# Designing a minibinder for an Amycolatopsis sugar-binding protein

The target is a sugar ABC transporter substrate-binding protein from Amycolatopsis.

Target sequence: MLQAQGPTFLPLTADAAARIGASTVLSRAAEADETANACWTSLLAGCSSAARWGLDTRLRRLSEATSVYVGTRWWFSEGSAHRRRVANAQTCIEEAVTEGDGQEFAKAFMGYDHAMACAVVAAGQGHDRHRRS

Starting binder sequence: SIKEKLERVLKMIESLEKLIEELENEEFEDEDDFSPYKEVYIEFFKNVLKEAKEEAEKILAEL

Here is the predicted structure of the unmutated complex.
Amino acid sequence: MLQAQGPTFLPLTADAAARIGASTVLSRAAEADETANACWTSLLAGCSSAARWGLDTRLRRLSEATSVYVGTRWWFSEGSAHRRRVANAQTCIEEAVTEGDGQEFAKAFMGYDHAMACAVVAAGQGHDRHRRS
Amino acid sequence: SIKEKLERVLKMIESLEKLIEELENEEFEDEDDFSPYKEVYIEFFKNVLKEAKEEAEKILAEL
């Protein structure tokens, strides 16, 4: 099987969104992944401008879709630790782009993907705990 | 410069190889529940490494 695509930058987030039927979250993750691949190619070539590709906008749209899906109240209360981890990981991505550091870009995306996927899982688990007395 | 580009990519390759080795050899803590993700991220970093090696080949061809 031939795969001409670059790395998959949001594999766990995409999988989690697909499993729970969060189609908007899945769509935003796909858009962010496409932009991440373009940015990665630029970083390999020695270019460091993420703003040229709109990656920050795509990650923000993903976070917004996720907050709607998990519940805005939860996102800013019980899920606030998850929200902060996602925001911190996005900062790390932006710093890696500014520094032109492709290895750090890849590491920061792993952290972002993990934090986002954990937020989706935690919201589901928290919801279940509230319903169980 | 071309020399600086090559040094940057070679350092990136070395760092990625170390990371992959650490991921392949480490056991993850249960509370982190990271072990279901291990194979996904190993594959991710191997693909990233492959592209970094391809970039190094391009740079070497220009020397």
């Amino acid at each position: 099987m031939l795969q001409a695509q670059g790395p998959t930058f949001l594999p766990l987030t995409a999988d989690a969104a697909a499993r729970i039927g969060a189609s908007t979250v899945l769509s935003r993750a796909a858009e962010a992944d496409e932009t991440a691949n373009a940015c990665w190619t630029s970083l390999l070539a020695g270019c460091s401008s993420a703003a040229r590709w709109g990656l920050d906008t795509r990650l923000r749209r993903l976070s917004e879709a996720t907050s709607v899906y998990v519940g805005t109240r939860w996102w800013f209360s019980e899920g606030s630790a998850h929200r902060r981890r996602v925001a911190n990981a996005q900062t790390c991505i932006e710093e890696a782009v500014t520094e032109g550091d492709g290895q750090e870009f890849a590491k920061a995306f792993m952290g972002y993907d993990h934090a986002m996927a954990c937020a989706v899982v935690a919201a589901g688990q928290g919801h279940d705990r509230h319903r169980r007395s | 410069s071309i020399k600086e580009k090559l040094e940057r990519v070679l350092k990136m390759i070395e760092s990625l190889e170390k990371l992959i080795e650490e991921l392949e050899n480490e056991e993850f803590e249960d509370e982190d529940d990271f072990s279901p993700y291990k194979e996904v991220y190993i594959e991710f970093f191997k693909n990233v490494l492959k592209e970094a090696k391809e970039e190094a080949e391009k740079i070497l061809a220009e020397l």

All structures and outcomes here are computed, and none has been confirmed by experiment.

## Design 1: L19W + A52M + E55F

The starting binder is the first template, meaning the best design so far. What happens when three of its side chains grow?

Prediction: This design is expected to be a far weaker binder. In the template, Leu19 grazes target Lys107, while Ala52 and Glu55 lie by target Leu44. The enlarged binder cannot be placed reliably, so crowding is only a possible explanation.

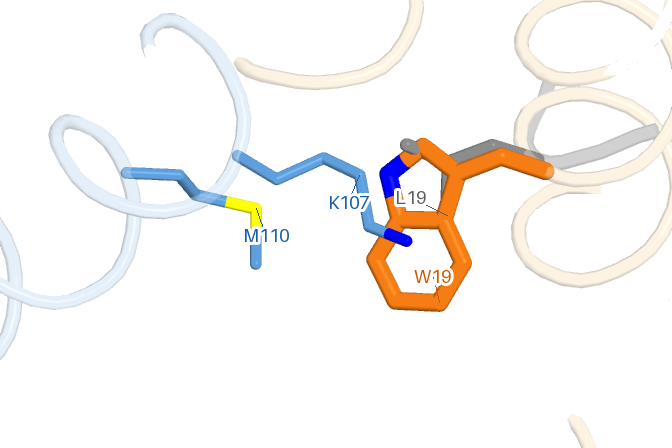
L19W beside target Lys107 and Met110, with the old side chain gray, the new one orange and target residues blue. Here and below, any dashes link polar atoms that lie close in one sampled model; the discussion ignores those that don't recur across predictions.

## Design 2: Y41K + V48W

Can the binder's second helix trade one aromatic residue for another farther along?

Prediction: The pair is predicted to be very damaging. Binder Tyr41 rests on target Leu12 and Met110 and hydrogen-bonds to Asp113 and the His114 backbone, while binder Val48 fits among target Pro7, Trp40 and Ala106. No dependable complex emerges after the changes. Lysine may fail to replace the ring, or tryptophan may be too large.

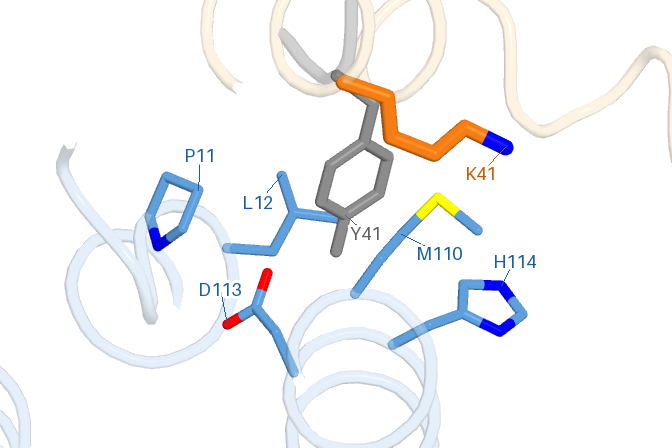
Y41K overlaid on the template's pose, near target Leu12, Met110, Asp113 and His114.

## Design 3: F44S + E51A + E55K

What follows from shortening two side chains and reversing a charge on that helix?

Prediction: The design underperforms badly in silico. It gives up the Phe44 ring, which covers target Pro7, Thr8, Phe9 and Ala106, and the hydrogen bond from Glu51 to target Trp40. Lost packing is a plausible cause, but the new arrangement is too uncertain to inspect.

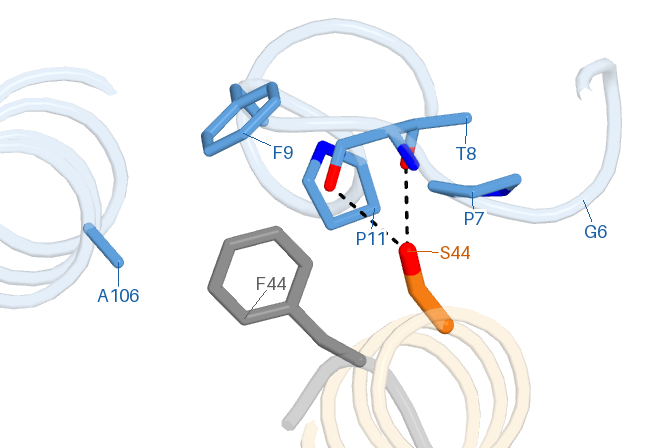
F44S with target Pro7, Thr8, Phe9 and Ala106.

## Design 4: S15G + D32E

How does the binder fare with glycine in its first helix and a longer acid in its loop?

Prediction: It is predicted to bind more tightly and becomes the template. Ser15 leans on target Gln103, whereas Gly15 only brushes it and binder Leu19 now packs there. Removing the side chain may let the helix settle differently. Neither Asp32 nor Glu32 makes a lasting contact, and the two effects cannot be separated.

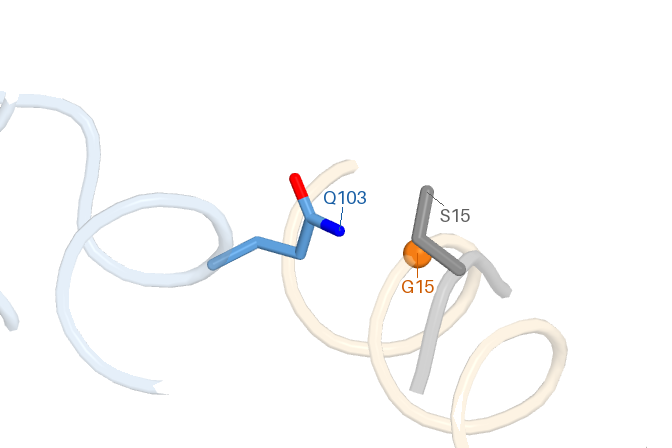
S15G beside target Gln103.

## Design 5: V9L + Y37R + E51R

Do two arginines and a leucine suit this surface?

Prediction: Binding is predicted to be much worse. Binder Leu9 gains packing against target Leu44, but Arg37 abandons the tyrosine's contact with target Leu12. Arg51 hydrogen-bonds to target Thr41 instead of Trp40, and binder Tyr41 loses its bond to target Asp113. These losses seem to outweigh the added contacts.

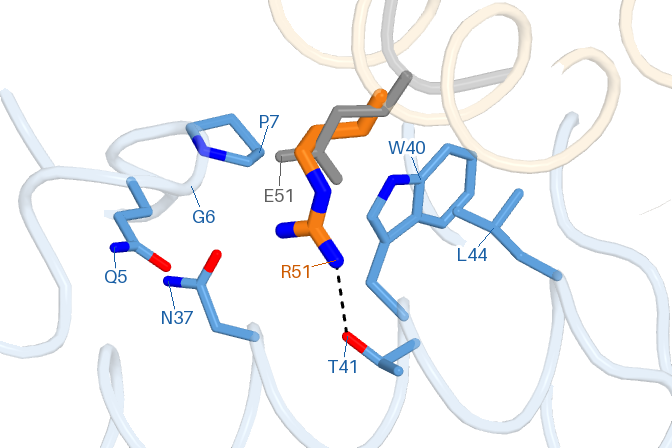
E51R among target Pro7, Trp40, Thr41 and Leu44.

## Design 6: D33E + E55R

What if another loop aspartate lengthens while position 55 turns positive?

Prediction: The design underperforms the template in silico. Binder Asp33 has a backbone hydrogen bond to target His114, whereas Glu33 holds no stable contact. Arg55 keeps target Leu44 and also reaches Ala45, so the loosened loop may be the cost.

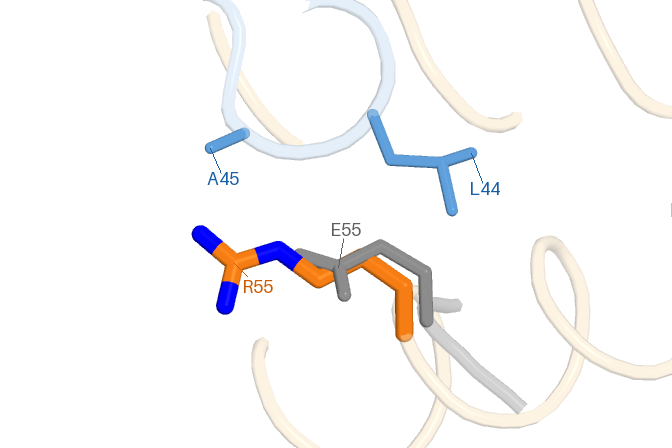
E55R next to target Leu44 and Ala45.

## Design 7: Y37I + F45Y

Does it matter if the loop loses a tyrosine and the second helix gains one?

Prediction: A weaker binder is expected. Ile37 still meets target Leu12, and Tyr45 keeps the phenylalanine's target partners Ala106, Lys107 and Met110. The contacts do not explain the decline.

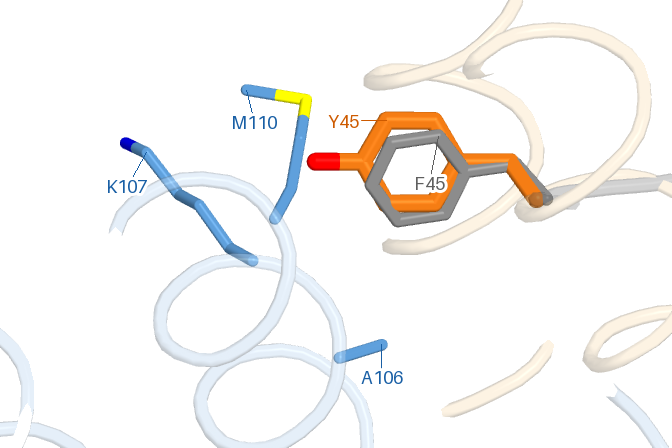
F45Y with target Ala106, Lys107 and Met110.

## Design 8: D33P + E51K

How do proline and lysine serve in place of two acidic residues?

Prediction: The design is predicted to bind far more weakly. Binder Pro33 loses the backbone hydrogen bond to target His114; proline lacks an amide hydrogen and may also reshape the loop. Lys51 stays against target Pro7 but, unlike glutamate, cannot accept a hydrogen bond from target Trp40.

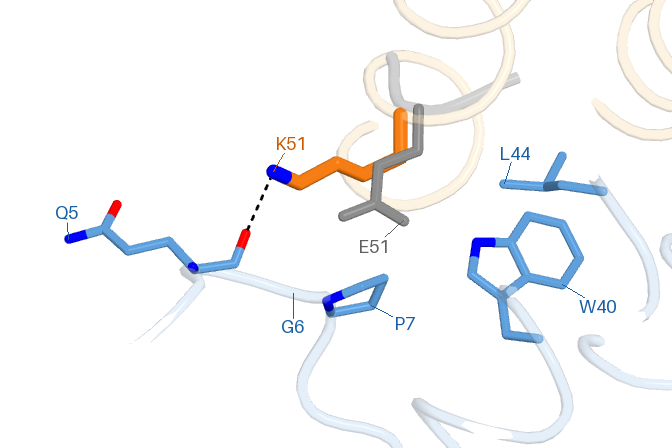
E51K near target Pro7, Trp40 and Leu44.

## Design 9: F34L + F44I + V48T

Can aliphatic side chains replace two phenylalanines while a valine turns polar?

Prediction: These changes are predicted to be severely damaging. Binder Leu34 retains target His114, but Ile44 touches only target Pro11, leaving the patch that Phe44 covers. Thr48 trades target Pro7 for Phe9 and brings a hydroxyl into nonpolar surroundings. Together with design 3, this suggests that position 44 needs a broad ring.

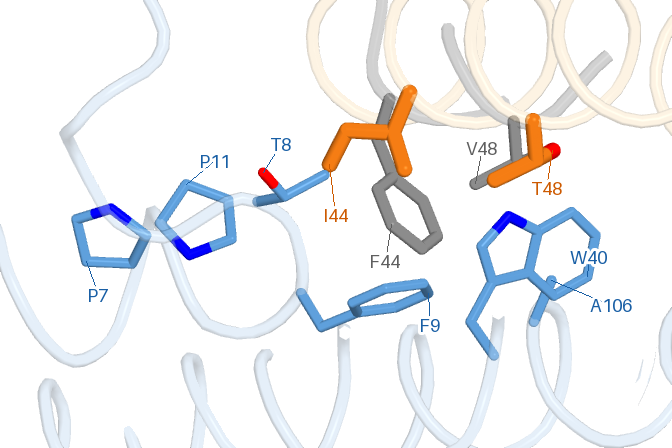
F44I + V48T with target Pro7, Phe9, Pro11, Trp40 and Ala106.

## Design 10: G15E + E51F

What comes of adding a glutamate to the first helix and a ring to the second?

Prediction: Much weaker binding is expected. Template Gly15 lies close to target Gln103, and Glu51 hydrogen-bonds to target Trp40. Either replacement might fit poorly, but without a trustworthy placement the cause stays open.

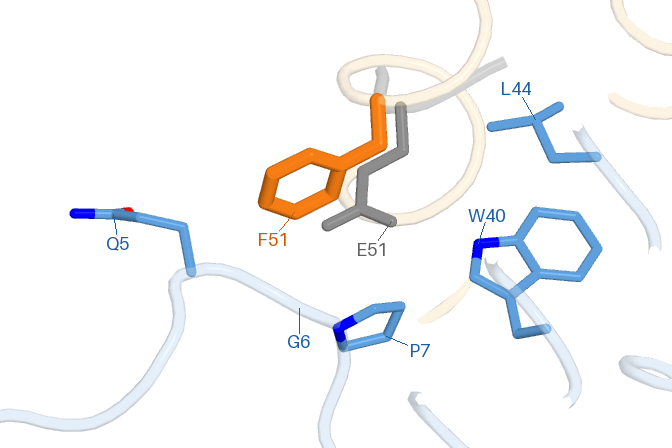
E51F by target Pro7, Trp40 and Leu44.

## Design 11: V48L + E55Q

What do an extra carbon at position 48 and a neutral amide at 55 do?

Prediction: This design outperforms the template in silico and replaces it. Binder Leu48 keeps valine's target partners Pro7 and Trp40 and adds Phe9 and Ala106, probably filling this hydrophobic hollow more fully. Gln55 rests on target Leu44 as glutamate does, though losing the charge could contribute. Elsewhere, binder Leu16 shifts from target Gln103 to Trp40, and binder Glu32 reaches target Arg85.

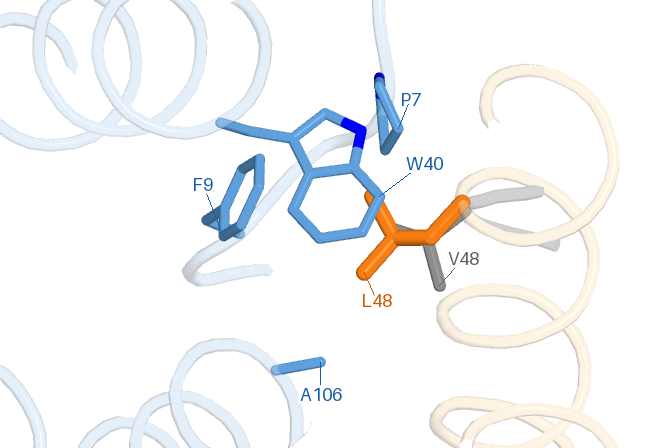
V48L among target Pro7, Phe9, Trp40 and Ala106.

## Design 12: L19Y + F34M + E51L

How does a first-helix tyrosine combine with methionine in the loop and leucine at position 51?

Prediction: The changes are predicted to be tolerated, without a gain, so the template stays. Tyr19 adds hydrogen bonds to target Gln103 and Glu104, and Met34 preserves contact with target Met110 and His114. Leu51 gives up the bond to target Trp40, and binder Glu32 loses packing against target Arg85. Gains and losses may cancel.

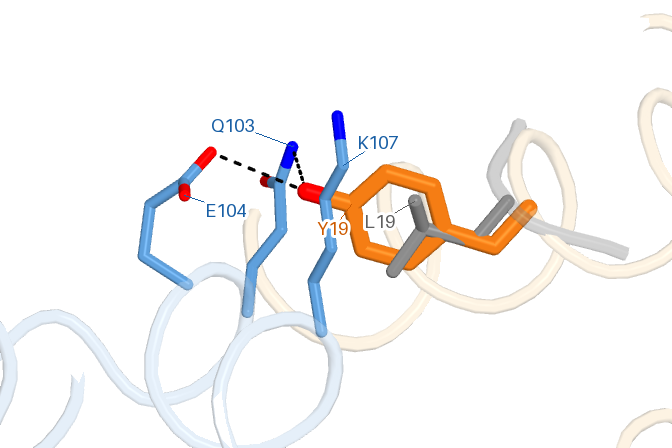
L19Y facing target Gln103, Glu104 and Lys107.

## Design 13: M12F + Y37S

What if a ring appears at position 12 and disappears from 37?

Prediction: Binding is expected to be about the same, and neither change is kept. Phe12 retains methionine's target partners Leu43, Leu44 and Gly102 and adds Trp40 and Asp101. Ser37 holds target Leu12 but not His114, and binder Glu32 loses its salt bridge to target Arg85, perhaps offsetting the wider packing.

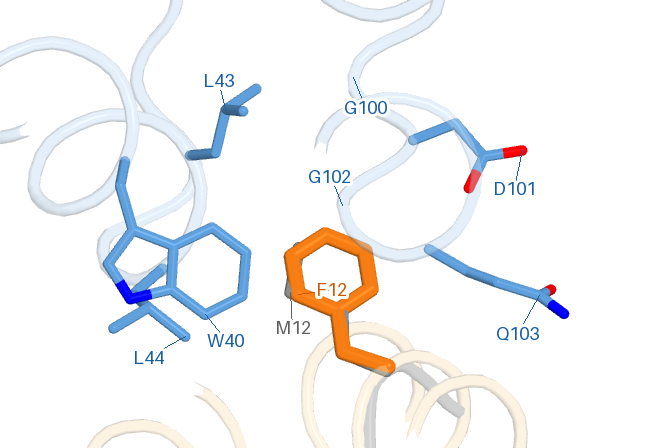
M12F near target Trp40, Leu43, Leu44, Asp101 and Gly102.

## Design 14: L16F + F44Y + E51Q

Is there room for a ring at position 16 and a hydroxyl at 44, alongside an amide at 51?

Prediction: The design roughly matches the template in silico and is set aside. Phe16 extends beyond target Trp40 to Gln103 and Ala106. Tyr44 loses target Pro7 but keeps the ring's other partners and hydrogen-bonds to the target's Ala106 backbone. Gln51 still bonds to target Trp40, so that interaction appears not to need a charge.

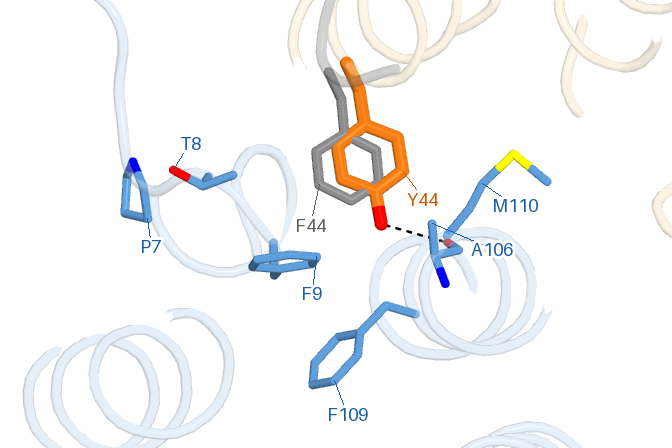
F44Y beside target Pro7, Thr8, Phe9 and Ala106.

## Design 15: G15Y + V40E + E51I

How does the interface respond to tyrosine at position 15, an acid at 40 and isoleucine at 51?

Prediction: The design is predicted to bind far worse. Glu40 loses valine's contact with target Pro11 and sets a charge against nonpolar target Leu12, which is probably costly. Tyr15 reaches target Gln103 and Lys107, possibly displacing binder Leu19 from the latter. Ile51 touches target Trp40 without a hydrogen bond and loses target Pro7.

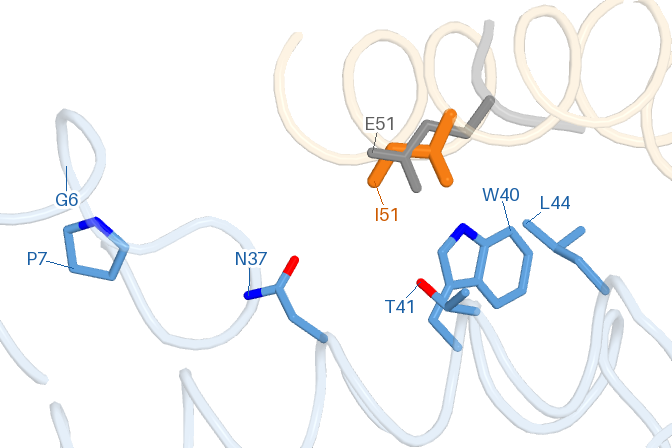
E51I with target Pro7, Trp40, Thr41 and Leu44.

## Design 16: M12D + F28M + E51L

What happens when position 12 gains a charge, 51 loses one and a loop ring becomes methionine?

Prediction: The combination is predicted to be advantageous and forms the new template. Asp12 gives up target Leu43 and Leu44 but hydrogen-bonds to the target's Gly102 backbone, despite the like charge of target Asp101 nearby. Met28 keeps target Lys107 and Met110. Leu51 lies against both target Pro7 and Trp40, and binder Phe44 and Ala52 gain target Phe109 and Leu44, respectively. Nonpolar packing may compensate for the lost Trp40 hydrogen bond, but E51L also appears in the neutral design 12 and cannot take the credit alone.

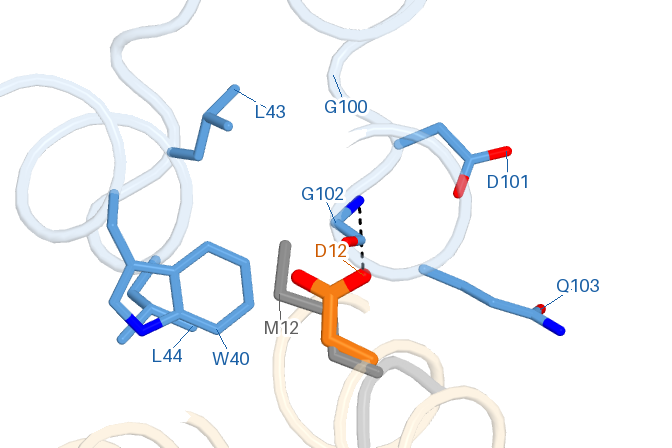
M12D near target Leu43, Leu44, Asp101 and Gly102.

## Design 17: L23F + V40S

Can one hydrophobic side chain grow while another becomes small and polar?

Prediction: A much weaker binder is expected. Phe23 meets target Met110 just as leucine does. Ser40, however, loses target Pro11 and only skims Leu12. As in design 15, the likely lesson is that this patch prefers a nonpolar partner, though neither design isolates position 40.

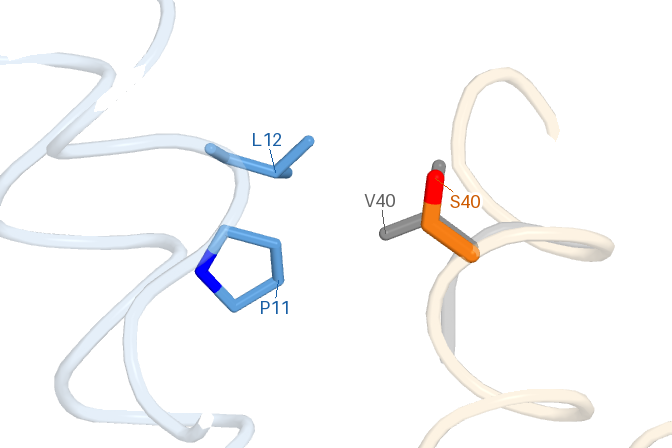
V40S opposite target Pro11 and Leu12.

## Design 18: F45L + A52I

What is the effect of moving bulk along the second helix, from position 45 to 52?

Prediction: The design is predicted to bind more weakly. Leu45 keeps target Met110 but loses Ala106. Ile52 adds target Trp40, while binder Leu51 loses that tryptophan and binder Leu48 loses target Ala106. The new bulk may disturb neighbours that already fit.

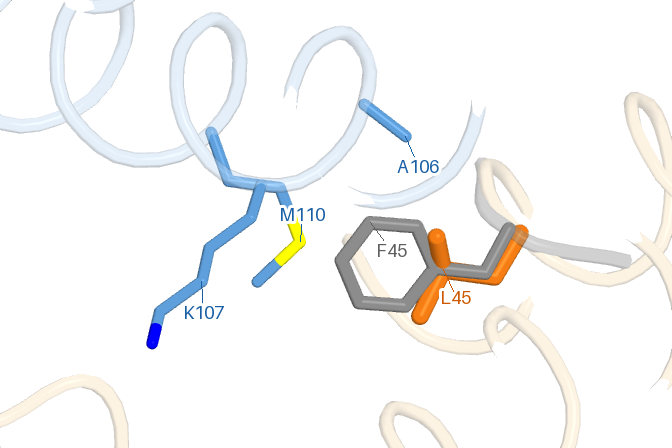
F45L against target Ala106, Lys107 and Met110.

## The resulting binder

Design 16 is the best overall and is predicted to bind far more tightly than the start, with a confidently modelled interface. It carries M12D + S15G + F28M + D32E + V48L + E51L + E55Q.

Final binder sequence: SIKEKLERVLKDIEGLEKLIEELENEEMEDEEDFSPYKEVYIEFFKNLLKLAKEQAEKILAEL

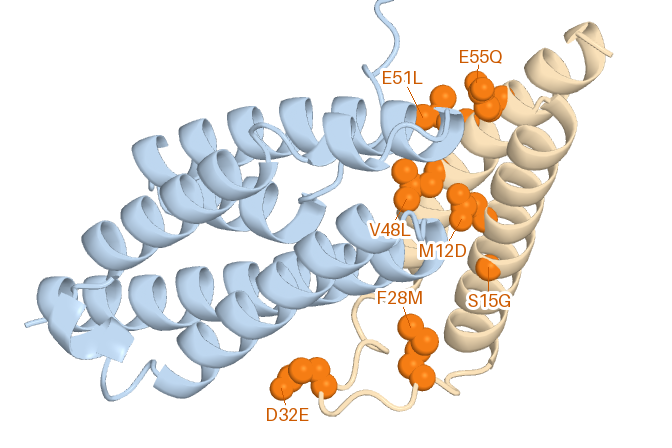
The final complex, with the target pale blue, the binder pale orange and side chains that differ from the start as orange spheres.

## What this target wants from a binder

The predictions favor a largely hydrophobic face on the binder's second helix, although every design combines changes, so each preference is an inference. Position 40 suits a nonpolar residue against target Pro11 and Leu12. Binder Tyr41 supplies both packing and hydrogen bonds, the latter to target Asp113 and His114. Position 44 suits phenylalanine or tyrosine over target Thr8, Phe9 and Ala106, while 45 does best as phenylalanine. Leucine fits at 48 and 51, against target Pro7 and Trp40, with glutamate or glutamine as hydrogen-bonding alternatives at 51.

Around this core, the favored binder keeps Gly15 and Ala52 small, bonds Asp12 to the target's Gly102 backbone and rests Gln55 on target Leu44. Its loop retains Asp33, covers target Met110 and His114 with Met28, Phe34 and Tyr37, and pairs Asp30 and Glu32 with target Lys107 and Arg85, respectively.

The predictions disfavor designs with a polar residue at 40, no ring at 41, 44 or 45, a large side chain at 15, or a positive charge at 51 or 55. Hydrophobic bulk alone seems insufficient: designs with tryptophan at 48, or phenylalanine or isoleucine at 51, are all predicted to bind far worse.